Researcher: The surface this antibody Fv covers combines loops, helices and a little strand, with exposed hydrophobic side chains among charged ones. It belongs to a HAD hydrolase family protein from Chloroflexota.

Target: MRKLNIFFDVDNTLLMWDGSLRNHTRDVFQRILDQGHLIYIWSGVGIRRWEMEVNKLDHYVTDYFIKPLYDHRARLPKLGVTVEPDFVIDDHRSVVEVFGGYHIPDIATPDDEELLRVAEAIEARARGEPDGESPRLIPSDGQPPTVQG

Starting Fv: VH: DVQLQESGPSLVKPSQTLSLTCSVTGDFRLVWRFSWIRKFPGNRLEYMGYVFNKGGSYYNPSLKSRISITRDTSKNQYYLDLNSVTTEDTATYYCANLQRHYWGQGTLVTVSA VL: DIVLTQSPATLSVTPGNSVSLSCRASQSVLELLHWYQQKSHESPRLLIKAEDLRMSGIPSRFSGSGSGTDFTLSINSVETEDFGMYFCQQNFDGLVTFGGGTKLEIK

In silico complex, binder last:
Amino acid sequence: MRKLNIFFDVDNTLLMWDGSLRNHTRDVFQRILDQGHLIYIWSGVGIRRWEMEVNKLDHYVTDYFIKPLYDHRARLPKLGVTVEPDFVIDDHRSVVEVFGGYHIPDIATPDDEELLRVAEAIEARARGEPDGESPRLIPSDGQPPTVQG
Amino acid sequence: DVQLQESGPSLVKPSQTLSLTCSVTGDFRLVWRFSWIRKFPGNRLEYMGYVFNKGGSYYNPSLKSRISITRDTSKNQYYLDLNSVTTEDTATYYCANLQRHYWGQGTLVTVSA
Amino acid sequence: DIVLTQSPATLSVTPGNSVSLSCRASQSVLELLHWYQQKSHESPRLLIKAEDLRMSGIPSRFSGSGSGTDFTLSINSVETEDFGMYFCQQNFDGLVTFGGGTKLEIK
């Protein structure tokens, strides 16, 4: 099983518009770590360490980065991103299209289960299985990694 | 579109609590994090902290013993309480969302005996 | 805390001339340095976000540049509507901080 660098956006991905934590976040973070993957948090609006601490999620997180908002691959070194994103979860499709991952809805209903589907997708990708037919599962753009790992 | 409006007293006596309200109108679902920022005489800006719903508050360490920032979701309002004020707390107070870069008009609060 | 030092404190300029305003950070803030204009009796208005991204509706005579610790707001051909206070702000990590400001005034 391949070890993956899993990158989560924060706003409208983990923390919804009202500040609530998306359903299943804690359980899914534990599940990702149990599979031997690493969790990174990135955002265009600064280092989001405090938000993870307030939600008691910080012990799951390997490191924090600034997310590129454009020219996504080319800007990783400039933004100090020291690891290659293997799987990105973001409500903005453009960054997911570059690195591959899961385009999560920016709105969560009270019974939202999207993060459970994210966990399943990560497990399947780590086993080398073909992606399912979900429109939310997006392959990478196929470009060479920017960061040597 | 979001609009922010500060309200509260313009004059507070030393040792009292300064209490301000930020009222939010418009598409507030795009604006979930509200900050308080103050501008002293002499144009120095100081970030005071923010609140978000259900996630708690972040405070400037220099104010942490005196400050409380809270939210009333039913009224779509955000509050600043600053305890034990002195004349050095005289400033124009702004509520803001720095994620979307919205600012209120500001309200001048004078702390004077 | 990340300290932002703006210079000069005051710029006197004849309309039509160009100026540059400086903001130096005590440590790298990468590109998370923003520029605000504040005119008398108004709230701050964002001009440039993330070092060099001009906001919608801001005239093209405003531009930003930087290097992680040293940032410049340039105003090409200053107009009379441009004078007021200019502040830099960072939100890279930890406490949000502002520069001390530069007052742009007509000569």
């Amino acid at each position: 099983m391949r070890k993956l660098n899993i990158f989560f956006d924060v706003d409208n991905t983990l923390l919804m518009w009202d500040g609530s934590l998306r359903n299943h976040t804690r359980d899914v973070f534990q599940r990702i770590l149990d599979q031997g993957h690493l969790i990174y948090i990135w955002s265009g609006v600064g280092i989001r360490r405090w938000e993870m601490e307030v939600n008691k999620l910080d012990h799951y997180v390997t490191d924090y980065f600034i997310k590129p908002l454009y020219d996504h691959r080319a800007r990783l070194p400039k933004l100090g991103v020291t690891v290659e994103p293997d799987f990105v979860i973001d409500d903005h499709r453009s960054v997911v299209e570059v690195f591959g991952g899961y385009h999560i809805p920016d709105i969560a209903t009270p019974d939202d289960e999207e993060l459970l589907r994210v966990a399943e997708a990560i497990e399947a990708r780590a086993r080398g299985e073909p992606d399912g037919e979900s429109p939310r599962l997006i392959p990478s753009d196929g470009q060479p990694p920017t960061v040597q790992g | 579109d979001v609009q922010l409006q500060e309200s509260g007293p313009s004059l507070v006596k030393p040792s009292q609590t300064l209490s301000l309200t930020c009222s939010v109108t418009g598409d507030f679902r795009l604006v979930w994090r509200f900050s308080w920022i103050r501008k002293f005489p002499g144009n120095r800006l100081e970030y005071m902290g923010y609140v978000f719903n259900k996630g708690g508050s972040y405070y400037n360490p220099s104010l942490k013993s005196r400050i409380s920032i809270t939210r009333d979701t039913s009224k779509n309002q955000y509050y600043l309480d600053l305890n034990s004020v002195t004349t050095e707390d005289t400033a124009t107070y702004y509520c803001a969302n720095l994620q979307r870069h919205y600012w209120g008009q500001g309200t001048l609060v004078t702390v004077s005996a | 805390d990340i300290v932002l030092t703006q210079s000069p404190a005051t710029l006197s300029v004849t309309p039509g001339n160009s100026v540059s305003l400086s903001c130096r950070a005590s440590q790298s803030v990468l590109e998370l340095l923003h520029w605000y204009q504040q005119k008398s009796h108004e709230s701050p208005r964002l001009l440039i976000k993330a070092e060099d991204l001009r906001m919608s509706g801001i005239p093209s005579r405003f531009s930003g540049s930087g290097s992680g610790t040293d940032f410049t707001l340039s105003i090409n051909s200053v107009e009379t509507e441009d004078f007021g206070m200019y502040f830099c702000q960072q939100n890279f990590d930890g406490l949000v901080t502002f520069g001390g400001g530069t007052k742009l005034e007509i000569k």

Modeller: The complexes we discuss are modelled, so structures and binding outcomes alike are predictions, not measurements. Numbering is sequential along each chain. Binder residues are marked heavy or light, and all others are the target's. Initially, the heavy chain covers Trp17, Trp50 and Glu51, while the light chain covers Ile47, Ile66 and Leu79.

Researcher: Is the variant with heavy G56R and light D93S predicted to be the better binder?

Modeller: No, predicted far worse than the start, our first reference. Heavy Gly56 in CDR-H2 grazes Trp50, and light Asp93 in CDR-L3 rests against Ile47. The variant has no reliable placement, so its contacts cannot explain the loss.

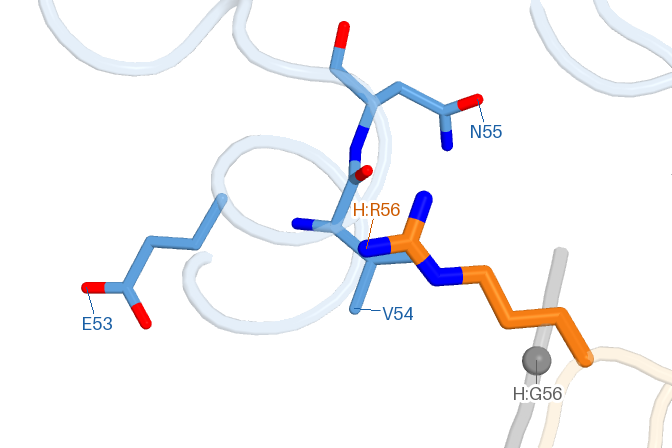
Heavy G56R overlaid on the reference pose near Glu53, Val54 and Asn55, with the old residue gray, the new orange and the target's blue. The close-ups each come from a single predicted structure, whose polar contacts are dashed; the text goes by what most predictions agree on, which may be fewer bonds.

Researcher: What's the binding outcome of heavy Y50F with light F92R?

Modeller: A predicted reduction. Heavy Phe50 stays against Trp50 but lacks the hydroxyl that bonds to Glu51. Light Arg92 keeps the backbone hydrogen bond to Ile47 but loses the ring's packing against Ile47 and Ile66, a patch that probably suits a charged side chain poorly.

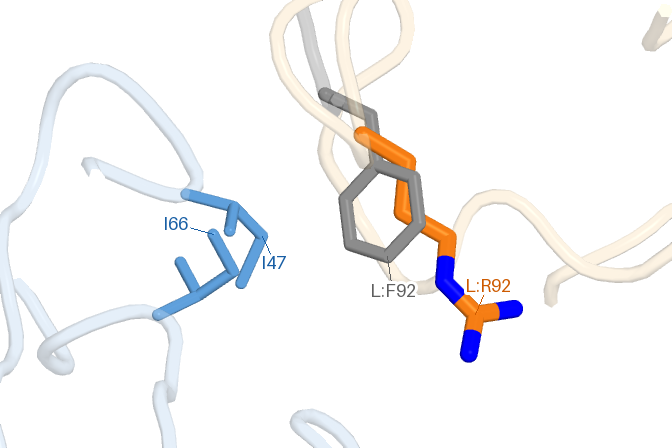
Light F92R beside Ile47 and Ile66.

Researcher: Does heavy Y50L with heavy S57A bring stronger binding than the reference?

Modeller: Yes, stronger binding is predicted, and this becomes the reference. Heavy Leu50 keeps the Trp50 contact without the Glu51 hydrogen bond, and heavy Ala57 gives up serine's faint touch on Trp50. Nearby, heavy Phe52 reaches Val54 and heavy Tyr58 hydrogen-bonds to Glu53, so CDR-H2 may settle more favorably.

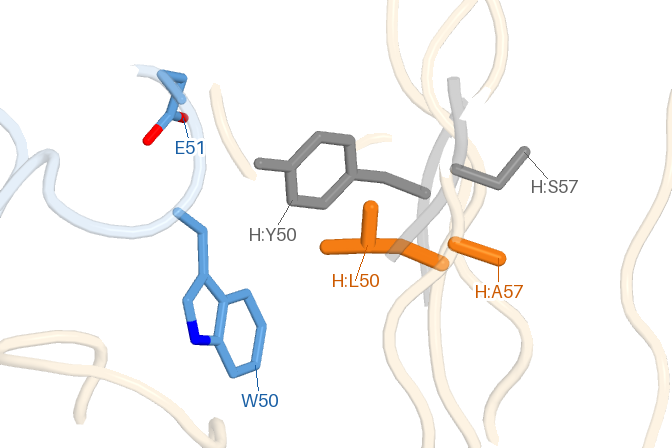
Heavy Y50L and S57A with Trp50 and Glu51.

Researcher: Suppose heavy F52W and light F92K were present. Would this be a poorer binder?

Modeller: Yes, a far poorer one by prediction, with no dependable pose. Heavy Phe52 lies against Glu51 and Val54, where tryptophan may be too bulky, and lysine replaces the light-chain ring covering Ile47 and Ile66. Either could be responsible.

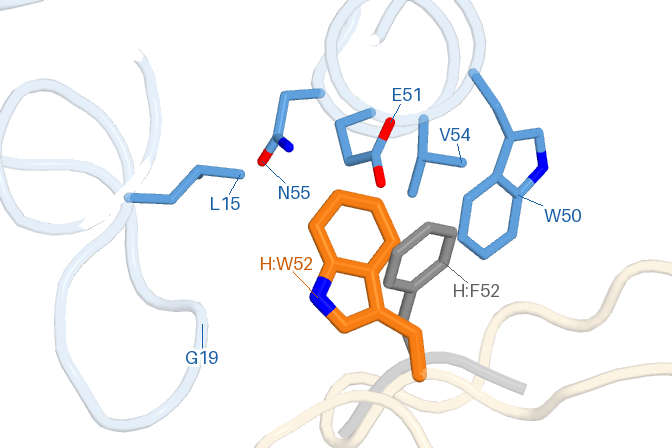
Heavy F52W among Trp50, Glu51 and Val54.

Researcher: Would the variant with heavy R29F and heavy F52H bind less well than the reference?

Modeller: Yes, far less well, as modelled. Heavy Phe29 in CDR-H1 meets Trp17 as arginine does. Heavy His52 trades Glu51 and Val54 for Trp50, and heavy Tyr58 loses its Glu53 bond. These modest changes don't fully explain so large a drop.

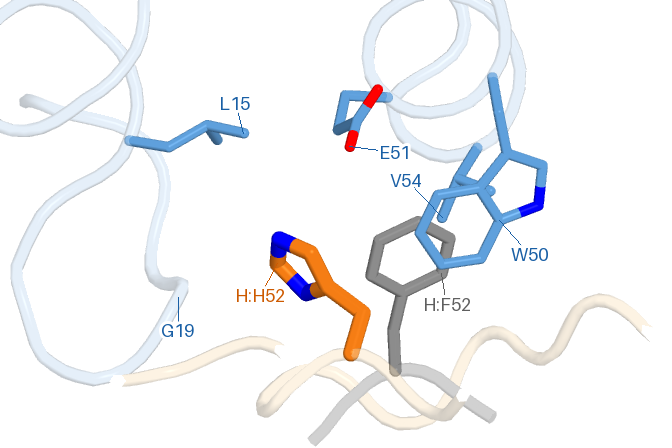
Heavy F52H near Trp50, Glu51 and Val54.

Researcher: Is heavy N53D with light G94D predicted to bind better?

Modeller: No, predicted far worse, and the pose is uncertain. In the reference, heavy Asn53 hydrogen-bonds to the Asp18 backbone and light Gly94 skims Trp50. Added carboxylates may be unwelcome near the acidic Asp18 and Glu51.

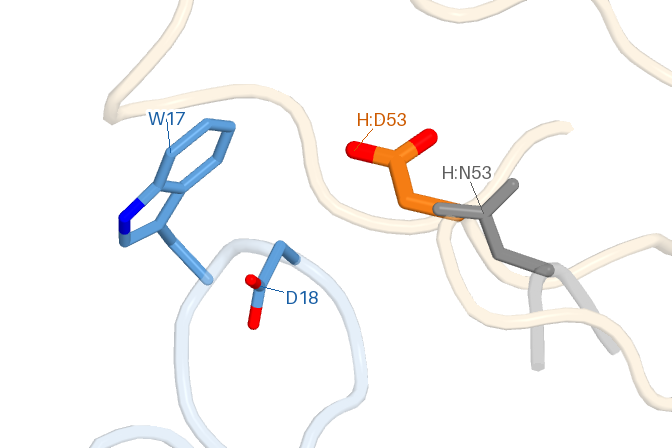
Heavy N53D beside Trp17 and Asp18.

Researcher: What's the outcome of heavy Q99D with light G94P?

Modeller: A reduction in predicted binding. Heavy position 99, in CDR-H3, swaps a marginal contact with Arg48 for one with Val45. Light Pro94 packs against Trp50 more than glycine does, but neighboring light Asp93 loses its Ile47 contact and Arg49 salt bridge. Proline's rigidity may distort that loop.

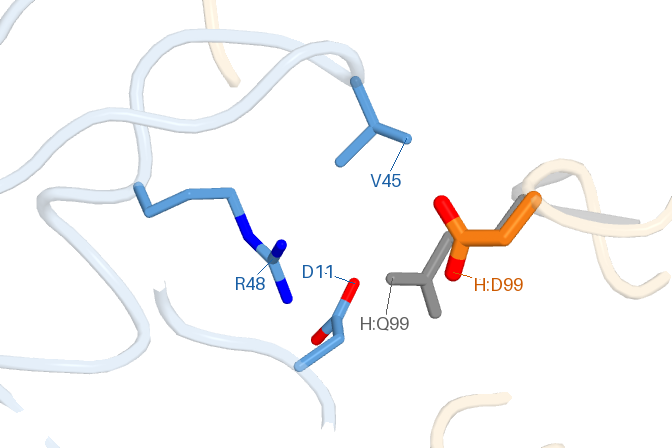
Heavy Q99D with Asp11, Val45 and Arg48.

Researcher: Do heavy F52Y and heavy K54R strengthen binding?

Modeller: No, predicted binding weakens. Heavy Tyr52 gains Trp50 and a hydrogen bond to Glu51, while heavy Arg54 keeps lysine's Gly19 and Ser20 contacts and adds an Asp18 salt bridge. However, heavy Tyr52 leaves Val54 and heavy Tyr58 loses Glu53. The new polar bonds may not repay those losses and the cost of shedding water.

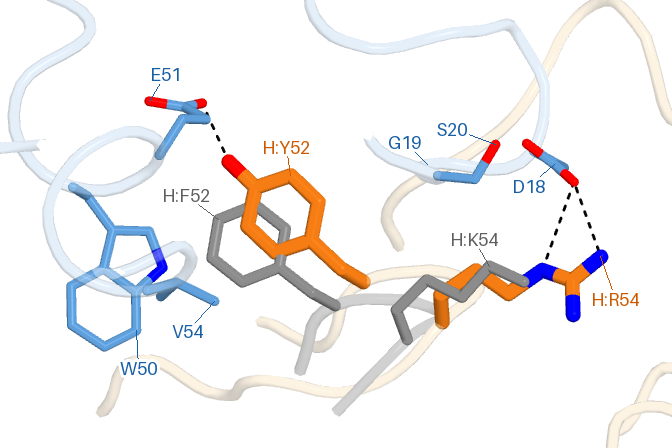
Heavy K54R and F52Y with Asp18, Gly19, Trp50 and Glu51.

Researcher: Suppose heavy G56H and light L30V were present. Would the binder be poorer?

Modeller: No, it is predicted to be better and becomes the reference. Heavy His56 lies against Val54, which glycine scarcely reaches. Light Val30, in CDR-L1, keeps Leu79 but lets go of Ile66. Heavy Lys54 also gains a hydrogen bond to Asn55, and heavy Arg100 a salt bridge to Asp11. Fuller coverage of the Val54 helix may help, though neither substitution is tested alone.

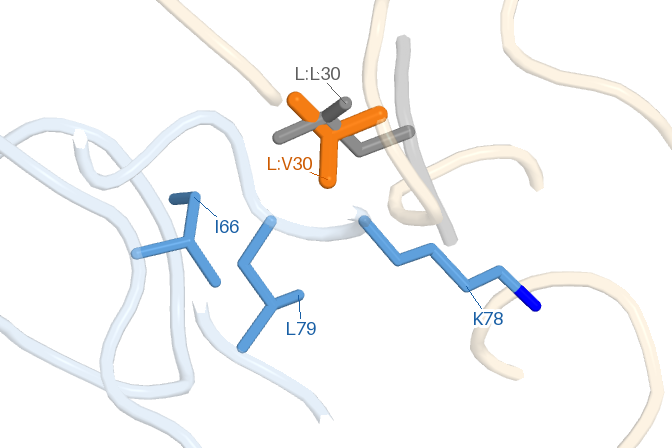
Light L30V near Ile66, Lys78 and Leu79.

Researcher: Would heavy Q99D with light E31L bind less well than this reference?

Modeller: Yes, less well, by prediction. Heavy Asp99 retains the Val45 contact but brings its negative charge close to Asp11, a plausible penalty. Light Leu31 exchanges the Arg75 salt bridge for packing against Lys78, keeping Leu79. Heavy Leu30 also loses Asn12 and Trp17.

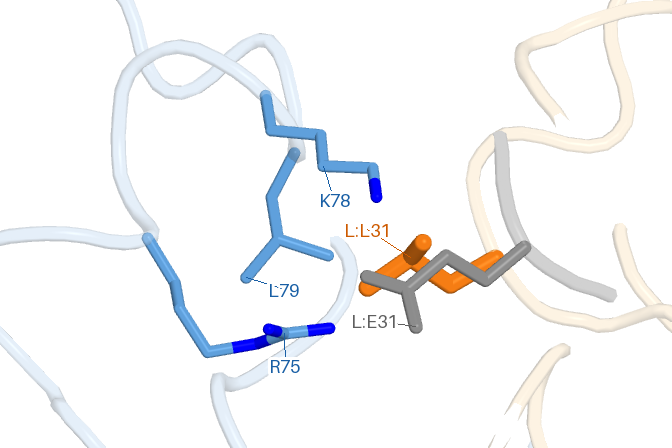
Light E31L with Arg75, Lys78 and Leu79.

Researcher: Is the variant with heavy R29I and light N91G predicted to be better?

Modeller: No, predicted far worse, with no trustworthy pose to inspect. Heavy Arg29 lies against Trp17 in the reference, and light Asn91 only brushes Val45 and Gly46. Isoleucine may lack the reach, or glycine may loosen CDR-L3.

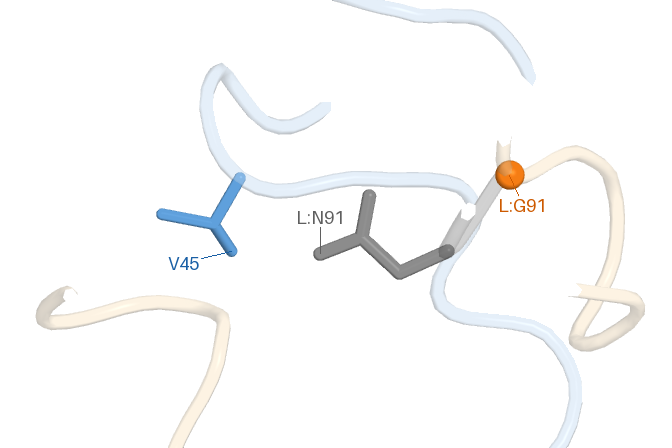
Light N91G beside Val45.

Researcher: What's the binding outcome of heavy L30Y with light E31R?

Modeller: A large predicted reduction, again without a reliable pose. Heavy Leu30 fits against Asp11, Asn12 and Trp17, where tyrosine could be crowded. Light Glu31 pairs with Arg75, so reversing its charge could introduce repulsion.

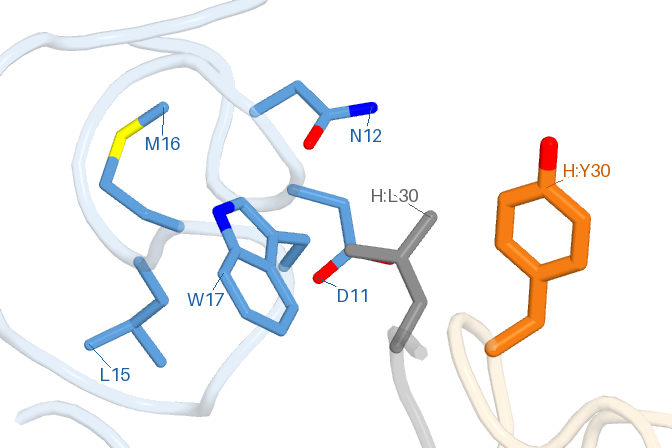
Heavy L30Y overlaid on the reference pose near Asp11, Asn12 and Trp17.

Researcher: Do heavy R29V and heavy Y58F bring stronger binding?

Modeller: No, computed binding weakens. Heavy Val29 hardly reaches Trp17, which the longer arginine covers. Heavy Phe58 keeps Trp50 but has no hydroxyl for Glu53. Hydrogen bonds from heavy Leu30 to Trp17 and heavy Lys54 to Asn55 also disappear, so the cost may be spread out.

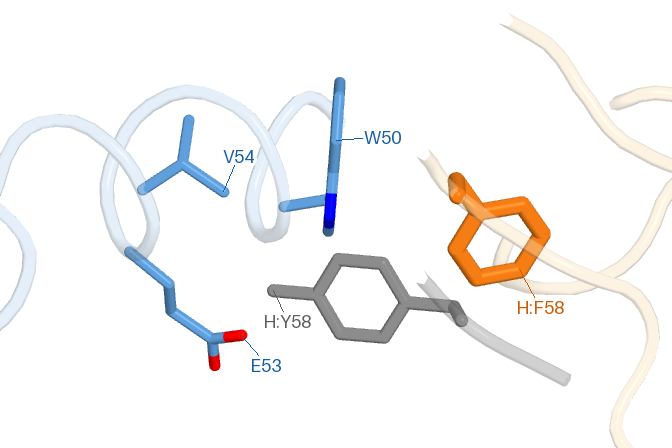
Heavy Y58F with Trp50, Glu53 and Val54.

Researcher: Suppose heavy F52L and light E31L were present. Would that make a poorer binder?

Modeller: No, a better one in the predictions, and it becomes the reference. Heavy Leu52 keeps Trp50 and Val54 while leaving Glu51. Light Leu31 again gives up Arg75 and lies along Lys78 and Leu79. Heavy Arg33 and heavy Asn53 gain bonds to the Ile47 and Gly19 backbones, respectively, although heavy Tyr58 loses Glu53. Since light E31L also appears in a losing variant, its partner substitution seems to matter.

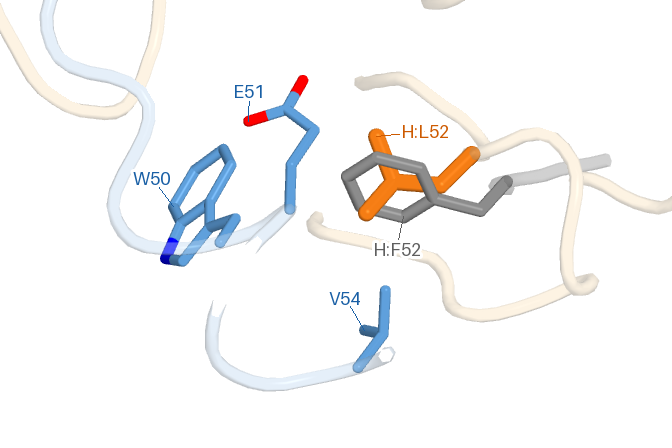
Heavy F52L with Trp50, Glu51 and Val54.

Researcher: Would heavy W32N with heavy L50Y bind less well?

Modeller: Yes, far less well, as modelled. Heavy Trp32 spans Trp17, Asp18 and Gly19, whereas asparagine offers a hydrogen bond to Asp11 instead. Heavy Tyr50 still meets Trp50, but heavy Leu52 loses Val54. Both the missing indole surface and the restored bulk could contribute.

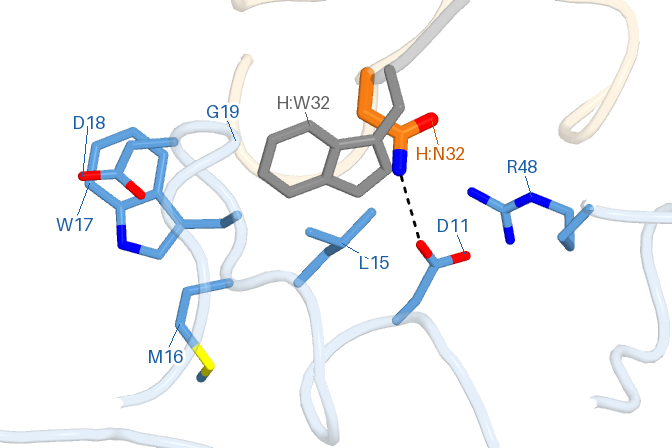
Heavy W32N near Asp11, Trp17, Asp18 and Gly19.

Researcher: Is light L32Q with light D93N predicted to be the better binder?

Modeller: No, predicted far worse, and it cannot be placed with confidence. In the reference, light Leu32 covers Ile66, while light Asp93 touches Ile47 and pairs with Arg49. The amides would remove hydrophobic surface and a salt bridge, which may account for the drop.

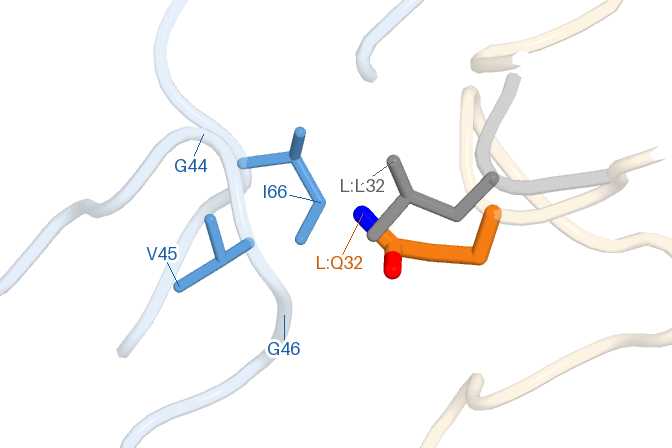
Light L32Q overlaid on the reference pose near Val45, Gly46 and Ile66.

Researcher: What's the outcome of light L32Q with light F92Y?

Modeller: A predicted reduction. Light Gln32 keeps Ile66 and adds a bond to the Gly46 backbone, and light Tyr92 preserves phenylalanine's contacts. The local contacts don't explain the result, though farther away heavy Leu52 loses Val54 and heavy Arg33 its Ile47 bond.

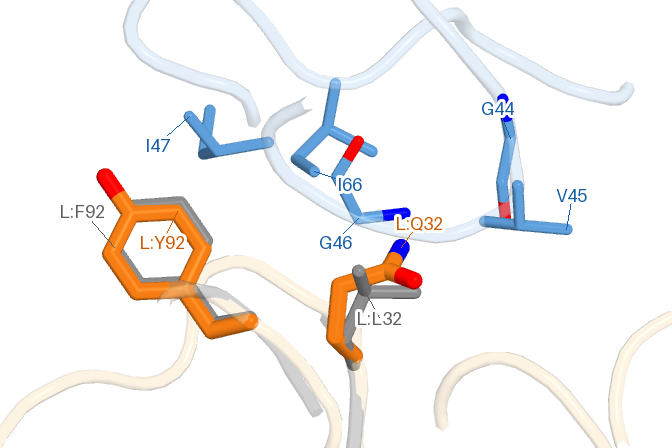
Light F92Y and L32Q with Gly46, Ile47 and Ile66.

Researcher: Which design is best overall?

Modeller: The one carrying heavy Y50L, F52L, G56H and S57A with light L30V and E31L. It is predicted to bind far better than the start, with a confidently modelled interface.

Final Fv: VH: DVQLQESGPSLVKPSQTLSLTCSVTGDFRLVWRFSWIRKFPGNRLEYMGLVLNKGHAYYNPSLKSRISITRDTSKNQYYLDLNSVTTEDTATYYCANLQRHYWGQGTLVTVSA VL: DIVLTQSPATLSVTPGNSVSLSCRASQSVVLLLHWYQQKSHESPRLLIKAEDLRMSGIPSRFSGSGSGTDFTLSINSVETEDFGMYFCQQNFDGLVTFGGGTKLEIK

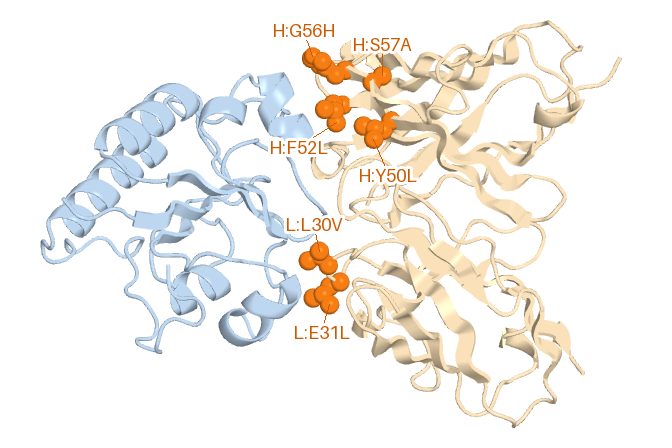
The final complex, with the target pale blue, the binder pale orange and side chains that differ from the start as orange spheres.

Researcher: What does this target want from a binder?

Modeller: The predictions favor compact hydrophobic packing on the Trp50 and Val54 helix, with leucines at heavy 50 and 52, flanked by heavy His56 and heavy Tyr58. Around Trp17, they favor the long heavy Arg29 and broad heavy Trp32. Ile47, Ile66 and Leu79 suit nonpolar side chains at light 30, 31, 32 and 92. Salt bridges worth keeping join heavy Arg33 to Glu51 and light Asp93 to Arg49.

They disfavor larger or more polar rings at heavy 52, positive charge at light 31 or 92, glutamine at light 32, and aspartate at heavy 53 or 99, near Asp18 and Asp11. Because the substitutions come in pairs, each single-position preference remains an inference.